A binder for this site on the ribonuclease VapC, from an unclassified member of the Chloroflexota, faces a mixed chemical problem. The surface is mostly helical, with nonpolar side chains lying beside lysines and glutamates. Covering nonpolar groups is generally favorable, but stripping water from a neighboring charge has a cost.

The target sequence, possibly one domain of the protein, is: MAQVSFLLDTDILVDWLHGRPWTKELLRAKNTNLYCSSVTRKELLSKPGLRDRERRRVLSLMRHMRVLVVDQGIAAATSELLAKYASHSLQVEDALIAATAWQKKLPLLTRNRKHYEFIAEITLADLP

The starting binder is a nanobody of 120 residues: EVQLVESGGGLVQPGGSLRLSCTTSTSLDDILLIGWYRQAPGKQRELVASIIDDGIALYADSMKGRFTISRDNARNTVFLEMNNLTTEDTAVYYCNALPASPRKPSANYWGQGTQVTVSS

In silico complex, binder last:
Amino acid sequence: MAQVSFLLDTDILVDWLHGRPWTKELLRAKNTNLYCSSVTRKELLSKPGLRDRERRRVLSLMRHMRVLVVDQGIAAATSELLAKYASHSLQVEDALIAATAWQKKLPLLTRNRKHYEFIAEITLADLP
Amino acid sequence: EVQLVESGGGLVQPGGSLRLSCTTSTSLDDILLIGWYRQAPGKQRELVASIIDDGIALYADSMKGRFTISRDNARNTVFLEMNNLTTEDTAVYYCNALPASPRKPSANYWGQGTQVTVSS
């Protein structure tokens, strides 16, 4: 069976944690490999006022995916995207996610398509 | 809320060096991205360097090899060491921090800026 892989942006994981119905299809999908950035993990776990229950739900969600660290290659790619797309006001946090998708050759799943649609180096996945 | 205080700017001759400091009101562990931008007169603000993780830094290509970003977690301080400065490095340098709060689109915090002037 063919494996399908996605890099999940932070907003997708937030939707997941809030129980949005469409995110259940990601959990149930066979032959699907899910990834997120270590930047996204830090965002979710460092939220001010994070309750113990919320923390446990984040950690439980993280067990369903592989967390990708930012290495030197991704850092260099981030700088390249920021320079190339400066006219689009590309933010560093979005460039990091896009660079991860680019370097790891993963389609990016996000609801914030306008933040990424101008970046030729990556492929945006369709929402299920 | 994150407060950022820059210091270390000033007047320096070409070929000289400066070290900028940025002290934060919160732990650096609670900050997703922290680094330096600069703005020269009549130009857009541009990234100089940012620190992502322990040991991982972003640099703009023009600063390659001349500038070093580092952090001291015990002092909540980020440093920019600038060497072999030229007149083209003359700008206001701003510290910028993005705390780990993805829900606010303009959650970046900026310092007041510190002037760096490279002149004979």

All structures here are computed, and every effect on binding is a prediction drawn from them rather than a measurement. Numbering is sequential along each chain and follows no antibody scheme. Each candidate is made from, and compared with, the best design so far, called the baseline.

We begin with N108->Y in the binder's CDR3 loop, where asparagine only grazes target Q91 and E93. Provided this edit is present, the binder's hold on the target is predicted to tighten, and Y108 enters the baseline. Tyrosine brushes the same residues and also target V92. Its ring may cover more surface, though such light contacts explain little.

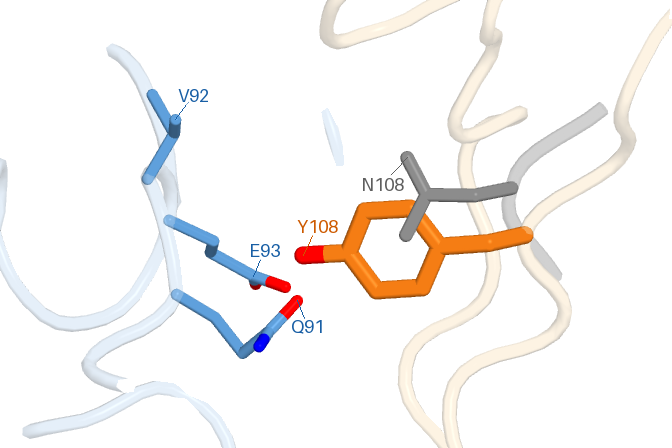
N108->Y beside target Q91, V92 and E93, with the old side chain gray, the new one orange and target residues blue. Here and below, any dashes link polar atoms that lie close in one sampled model; a bond that most other predictions lack is treated as absent in the text.

The edit I52->G concerns a CDR2 isoleucine that rests against target V70 and L96. This change greatly decreases the binder's predicted affinity, so I52 stays. The candidate has no reliably modeled position on the target. Removing the side chain probably leaves a nonpolar patch unfilled.

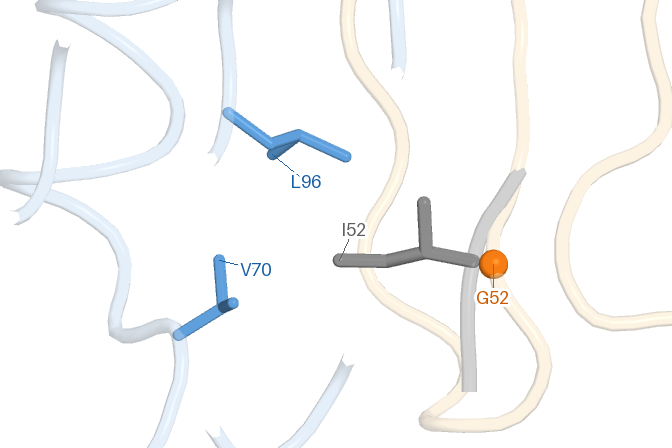
I52->G laid onto the baseline's pose, with target V70 and L96.

In CDR1, L33->K replaces a leucine lying against target V92 and E93. For the modeled complex, this is a strongly affinity-reducing change, and it is dropped. No dependable binding arrangement emerges. Lysine could in principle pair with the glutamate, but the likelier reading is that this position needs nonpolar packing and tolerates a partly buried charge poorly.

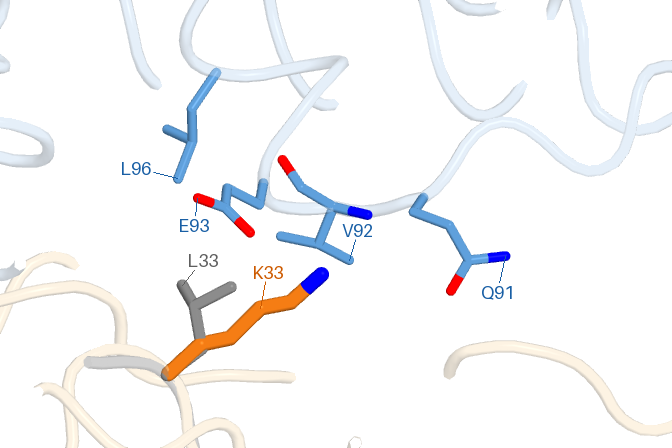
L33->K laid onto the baseline's pose, with target Q91, V92, E93 and L96.

Next is L98->F, at a CDR3 leucine that leans on target E93. Relative to the baseline, the edit is likely detrimental to binding, and leucine is retained. Phenylalanine also meets E93, so the contacts do not explain the loss. A broad, rigid ring may simply fit less well.

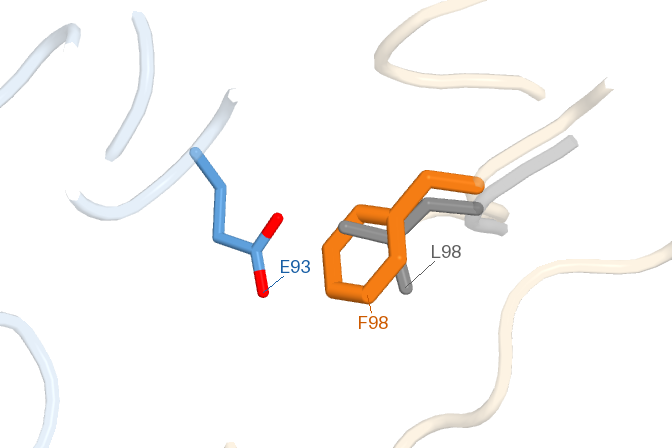
L98->F beside target E93.

One candidate combines D30->N and I31->V in CDR1 with Y108->D in CDR3. The old contacts are all light: D30 with target S46, I31 with target K42, and Y108 with target Q91, V92 and E93. Its computed binding is weaker than that of the baseline, which stands. V31 still grazes K42, but N30 and D108 have no persistent partner, and binder A100 loses its packing against S46. Repulsion between D108 and E93 is plausible, although no single edit can be blamed.

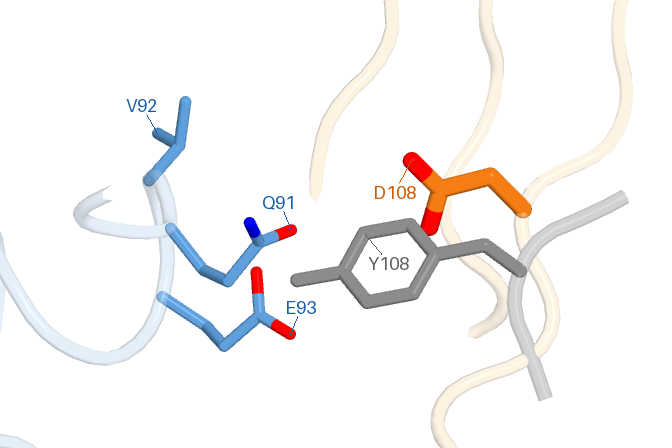
Y108->D with target Q91, V92 and E93.

Now consider R103->G in CDR3. The arginine lies against target V14 in the starting design but has no consistent contact in the current baseline. With this edit in place, the binder's hold is expected to tighten, and G103 is carried forward. Glycine just reaches V14, binder P102 settles against target E43, and binder L58 shifts from target A75 to S79. Shedding a long, poorly engaged side chain may let the loop seat itself better.

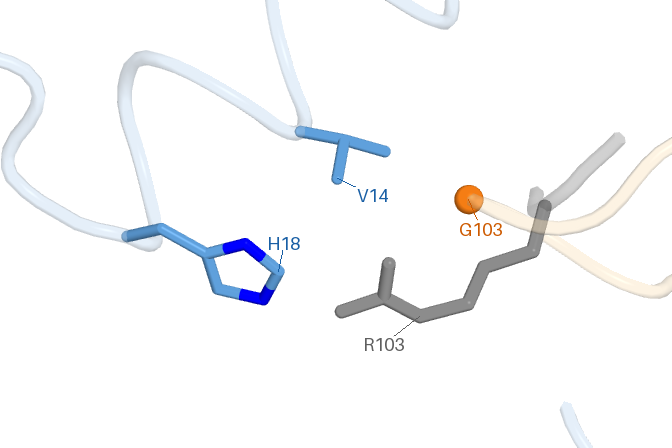
R103->G near target V14 and H18.

The edit Y108->F removes the hydroxyl from a tyrosine that now packs against target Q91 and hydrogen-bonds to the backbone of target E93. The change sharply decreases modeled affinity, so tyrosine stays. Phenylalanine makes no such bond and only skims Q91. This suggests that a ring at this position depends on the hydroxyl to hold it in place.

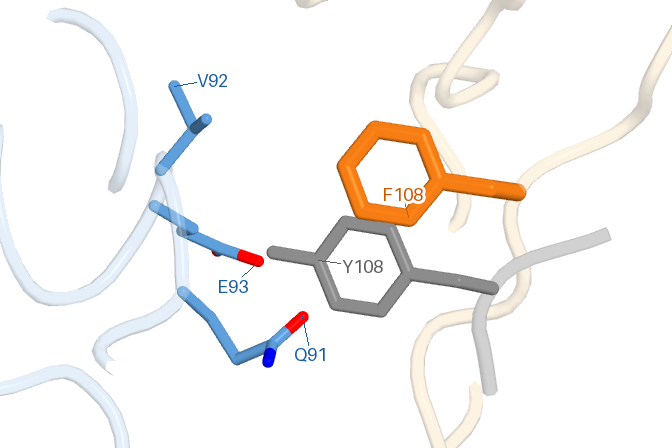
Y108->F with target Q91, V92 and E93.

With I52->S we return to the CDR2 isoleucine covering target V70 and L96. In the complex, this variant is predicted to reduce affinity greatly, and it is set aside. Its placement on the target is uncertain. Since serine and glycine fare alike, the position probably needs nonpolar bulk that neither supplies.

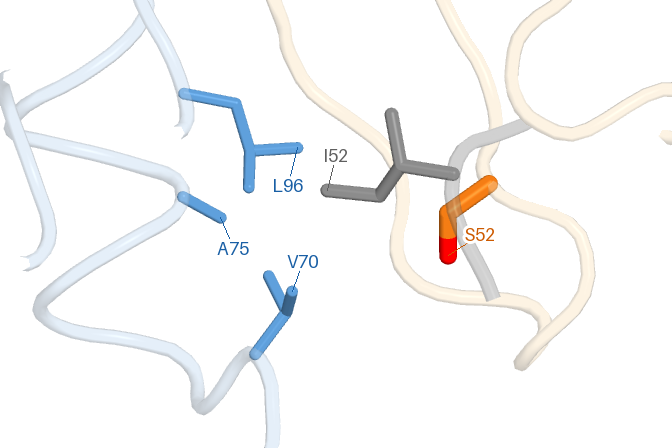
I52->S laid onto the baseline's pose, with target V70, A75 and L96.

In CDR3, A100->P replaces an alanine nestled against target E43 and S46. The edit is predicted to benefit binding and joins the baseline. Proline keeps those contacts, the backbone of binder S101 gains a hydrogen bond to E43, and binder L58 moves back from target S79 to A75. Proline restricts backbone rotation, so it may favor a loop shape that suits this helix.

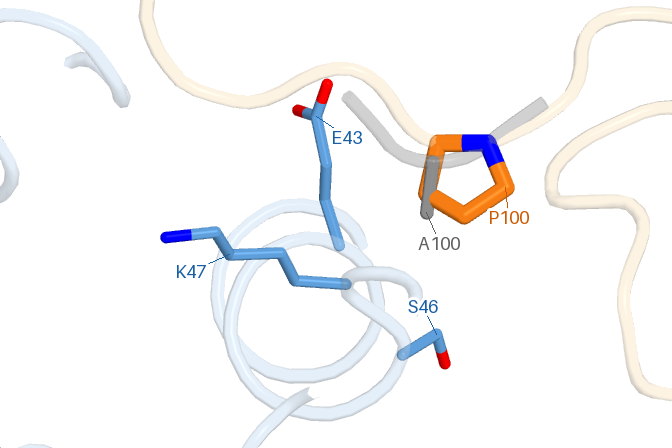
A100->P with target E43, S46 and K47.

Another candidate joins I31->L and L32->V in CDR1 to P100->Y in CDR3. Beforehand, I31 brushes target K42, L32 sits against target V39, K42 and E43, and P100 meets target E43 and S46. Predicted binding is far weaker than the baseline's, and none of the edits is kept. No trustworthy pose is available to inspect. Shortening L32 or exchanging proline for a large aromatic could each disturb the fit, but their effects cannot be separated.

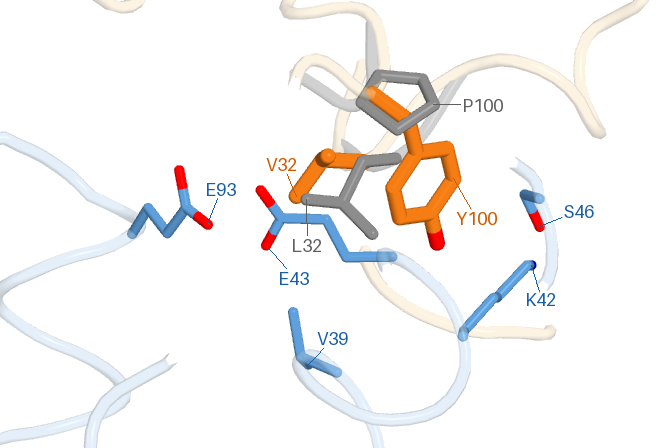
P100->Y and L32->V with target V39, K42, E43, S46 and E93.

Y108->S puts a small polar residue in place of the CDR3 tyrosine that engages target Q91 and the E93 backbone. With serine present, the binder's grip is expected to stay about the same, and the baseline keeps Y108. Serine has no lasting target contact. Elsewhere, the backbone of binder I31 gains a hydrogen bond to target K42, while binder L47 and L58 gain packing against target V92 and S79, respectively. These adjustments may offset the loss, so the tyrosine's hydrogen bond appears dispensable here.

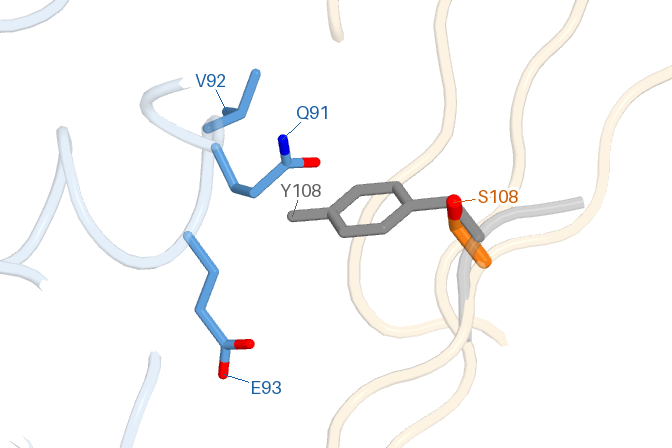
Y108->S with target Q91, V92 and E93.

Take D30->N and L33->F in CDR1 together with L58->I in CDR2. D30 has no regular partner, L33 contacts target V92, E93 and L96, and L58 rests on target A75 and T78. Together these changes increase predicted affinity, and all are carried forward. N30 remains unengaged, while F33 and I58 keep the old contacts and extend to target V39 and S79, respectively. Binder D53 gains packing and a salt bridge with target K42, although binder L32 gives up V39 and binder I52 gives up L96. Fuller packing and the new charge pair may explain the gain, but the credit belongs to the set.

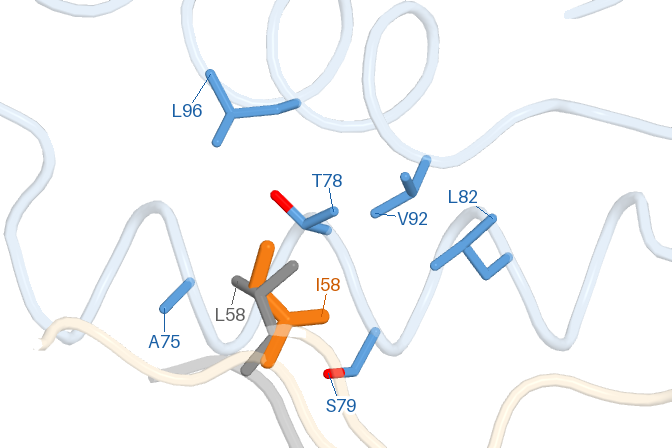
L58->I with target A75, T78, S79, L82, V92 and L96.

The combination of L32->I, I56->L and S101->G spans all three CDRs. L32 lies against target K42 and E43, I56 lightly touches target V70, Q72 and A75, and the S101 backbone hydrogen-bonds to E43. The set is predicted to be highly detrimental to binding and is discarded. I32 keeps its partners, L56 presses on V70 and Q72, and binder I31 gains a backbone hydrogen bond to K42. However, G101 only grazes E43, binder P102 loses its packing there, and binder S106 loses a hydrogen bond to target E93. A loosened CDR3 may outweigh the gains, though the responsible edit is unknown.

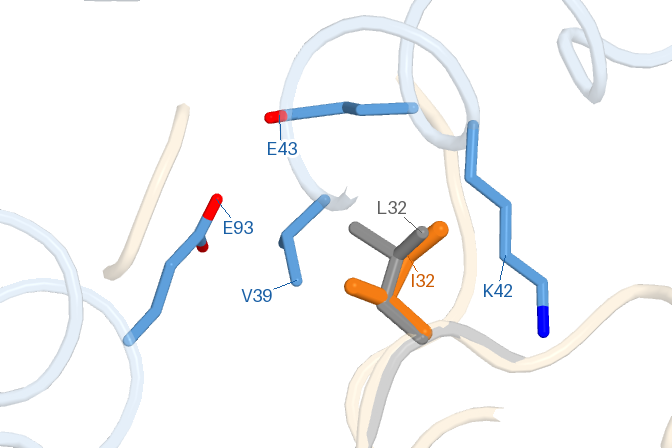
L32->I with target V39, K42, E43 and E93.

S101->T alters that same CDR3 serine, whose backbone bonds to target E43. This variant's computed binding is on par with the baseline's, and serine remains. Threonine meets E43 only lightly, without the hydrogen bond, which suggests that this bond alone contributes little.

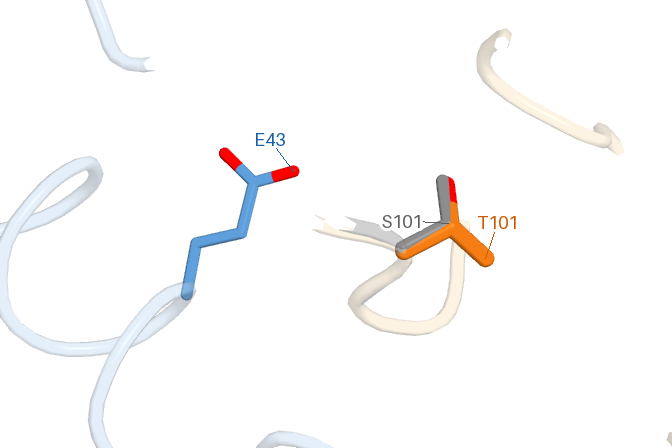
S101->T beside target E43.

L98->N places an amide where the CDR3 leucine rests on target E93. Given this edit, the binder's hold is predicted to loosen, so L98 stays. Asparagine scarcely reaches E93, and binder Y108 loses its bond to that residue's backbone. Binder I52 shifts from target V70 to V39, binder I56 takes up V70, and binder R71 approaches the similarly charged target K42. With phenylalanine also disfavored, leucine's size and shape seem to matter as well as its nonpolar character.

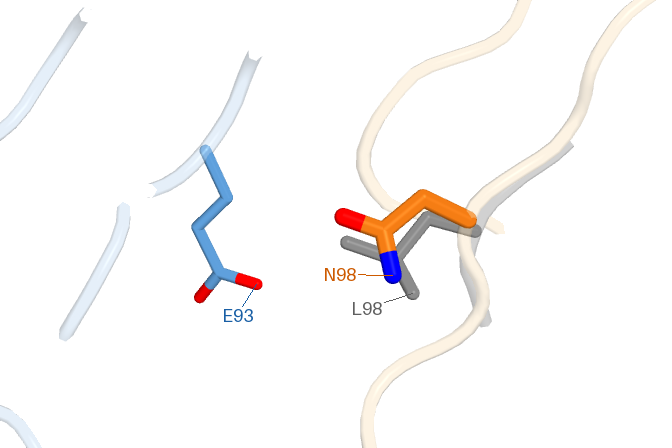
L98->N beside target E93.

The best design overall carries D30->N, L33->F, L58->I, A100->P, R103->G and N108->Y. It is predicted to bind far better than the starting nanobody, and its interface is modeled with confidence.

Its sequence is: EVQLVESGGGLVQPGGSLRLSCTTSTSLDNILFIGWYRQAPGKQRELVASIIDDGIAIYADSMKGRFTISRDNARNTVFLEMNNLTTEDTAVYYCNALPPSPGKPSAYYWGQGTQVTVSS

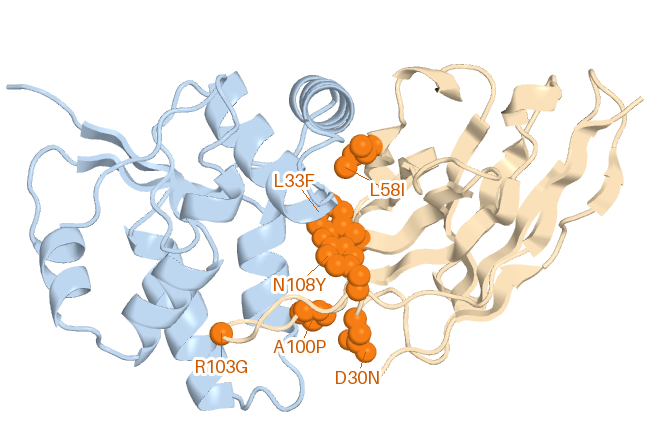
The whole final complex, with the target pale blue, the binder pale orange and side chains that differ from the start as orange spheres.

For this target, the predictions favor well-fitted nonpolar side chains. Binder F33 covers target V39, V92, E93 and L96, binder I52 covers target V70, and binder I58 lies along target A75, T78 and S79, though F33 and I58 are supported only as a set with N30. Binder L32 packs against target K42 and E43, and binder L98 against target E93. Polar links accompany this packing: binder D53 and the D29 backbone engage target K42, the binder's Y59 backbone bonds to target S79, and binder S106 bonds to target E93.

In CDR3, the predictions favor proline at 100, glycine at 103 and tyrosine at 108, with serine at 108 and threonine at 101 tolerated. They argue against glycine or serine at 52, lysine at 33, phenylalanine or asparagine at 98, and phenylalanine at 108.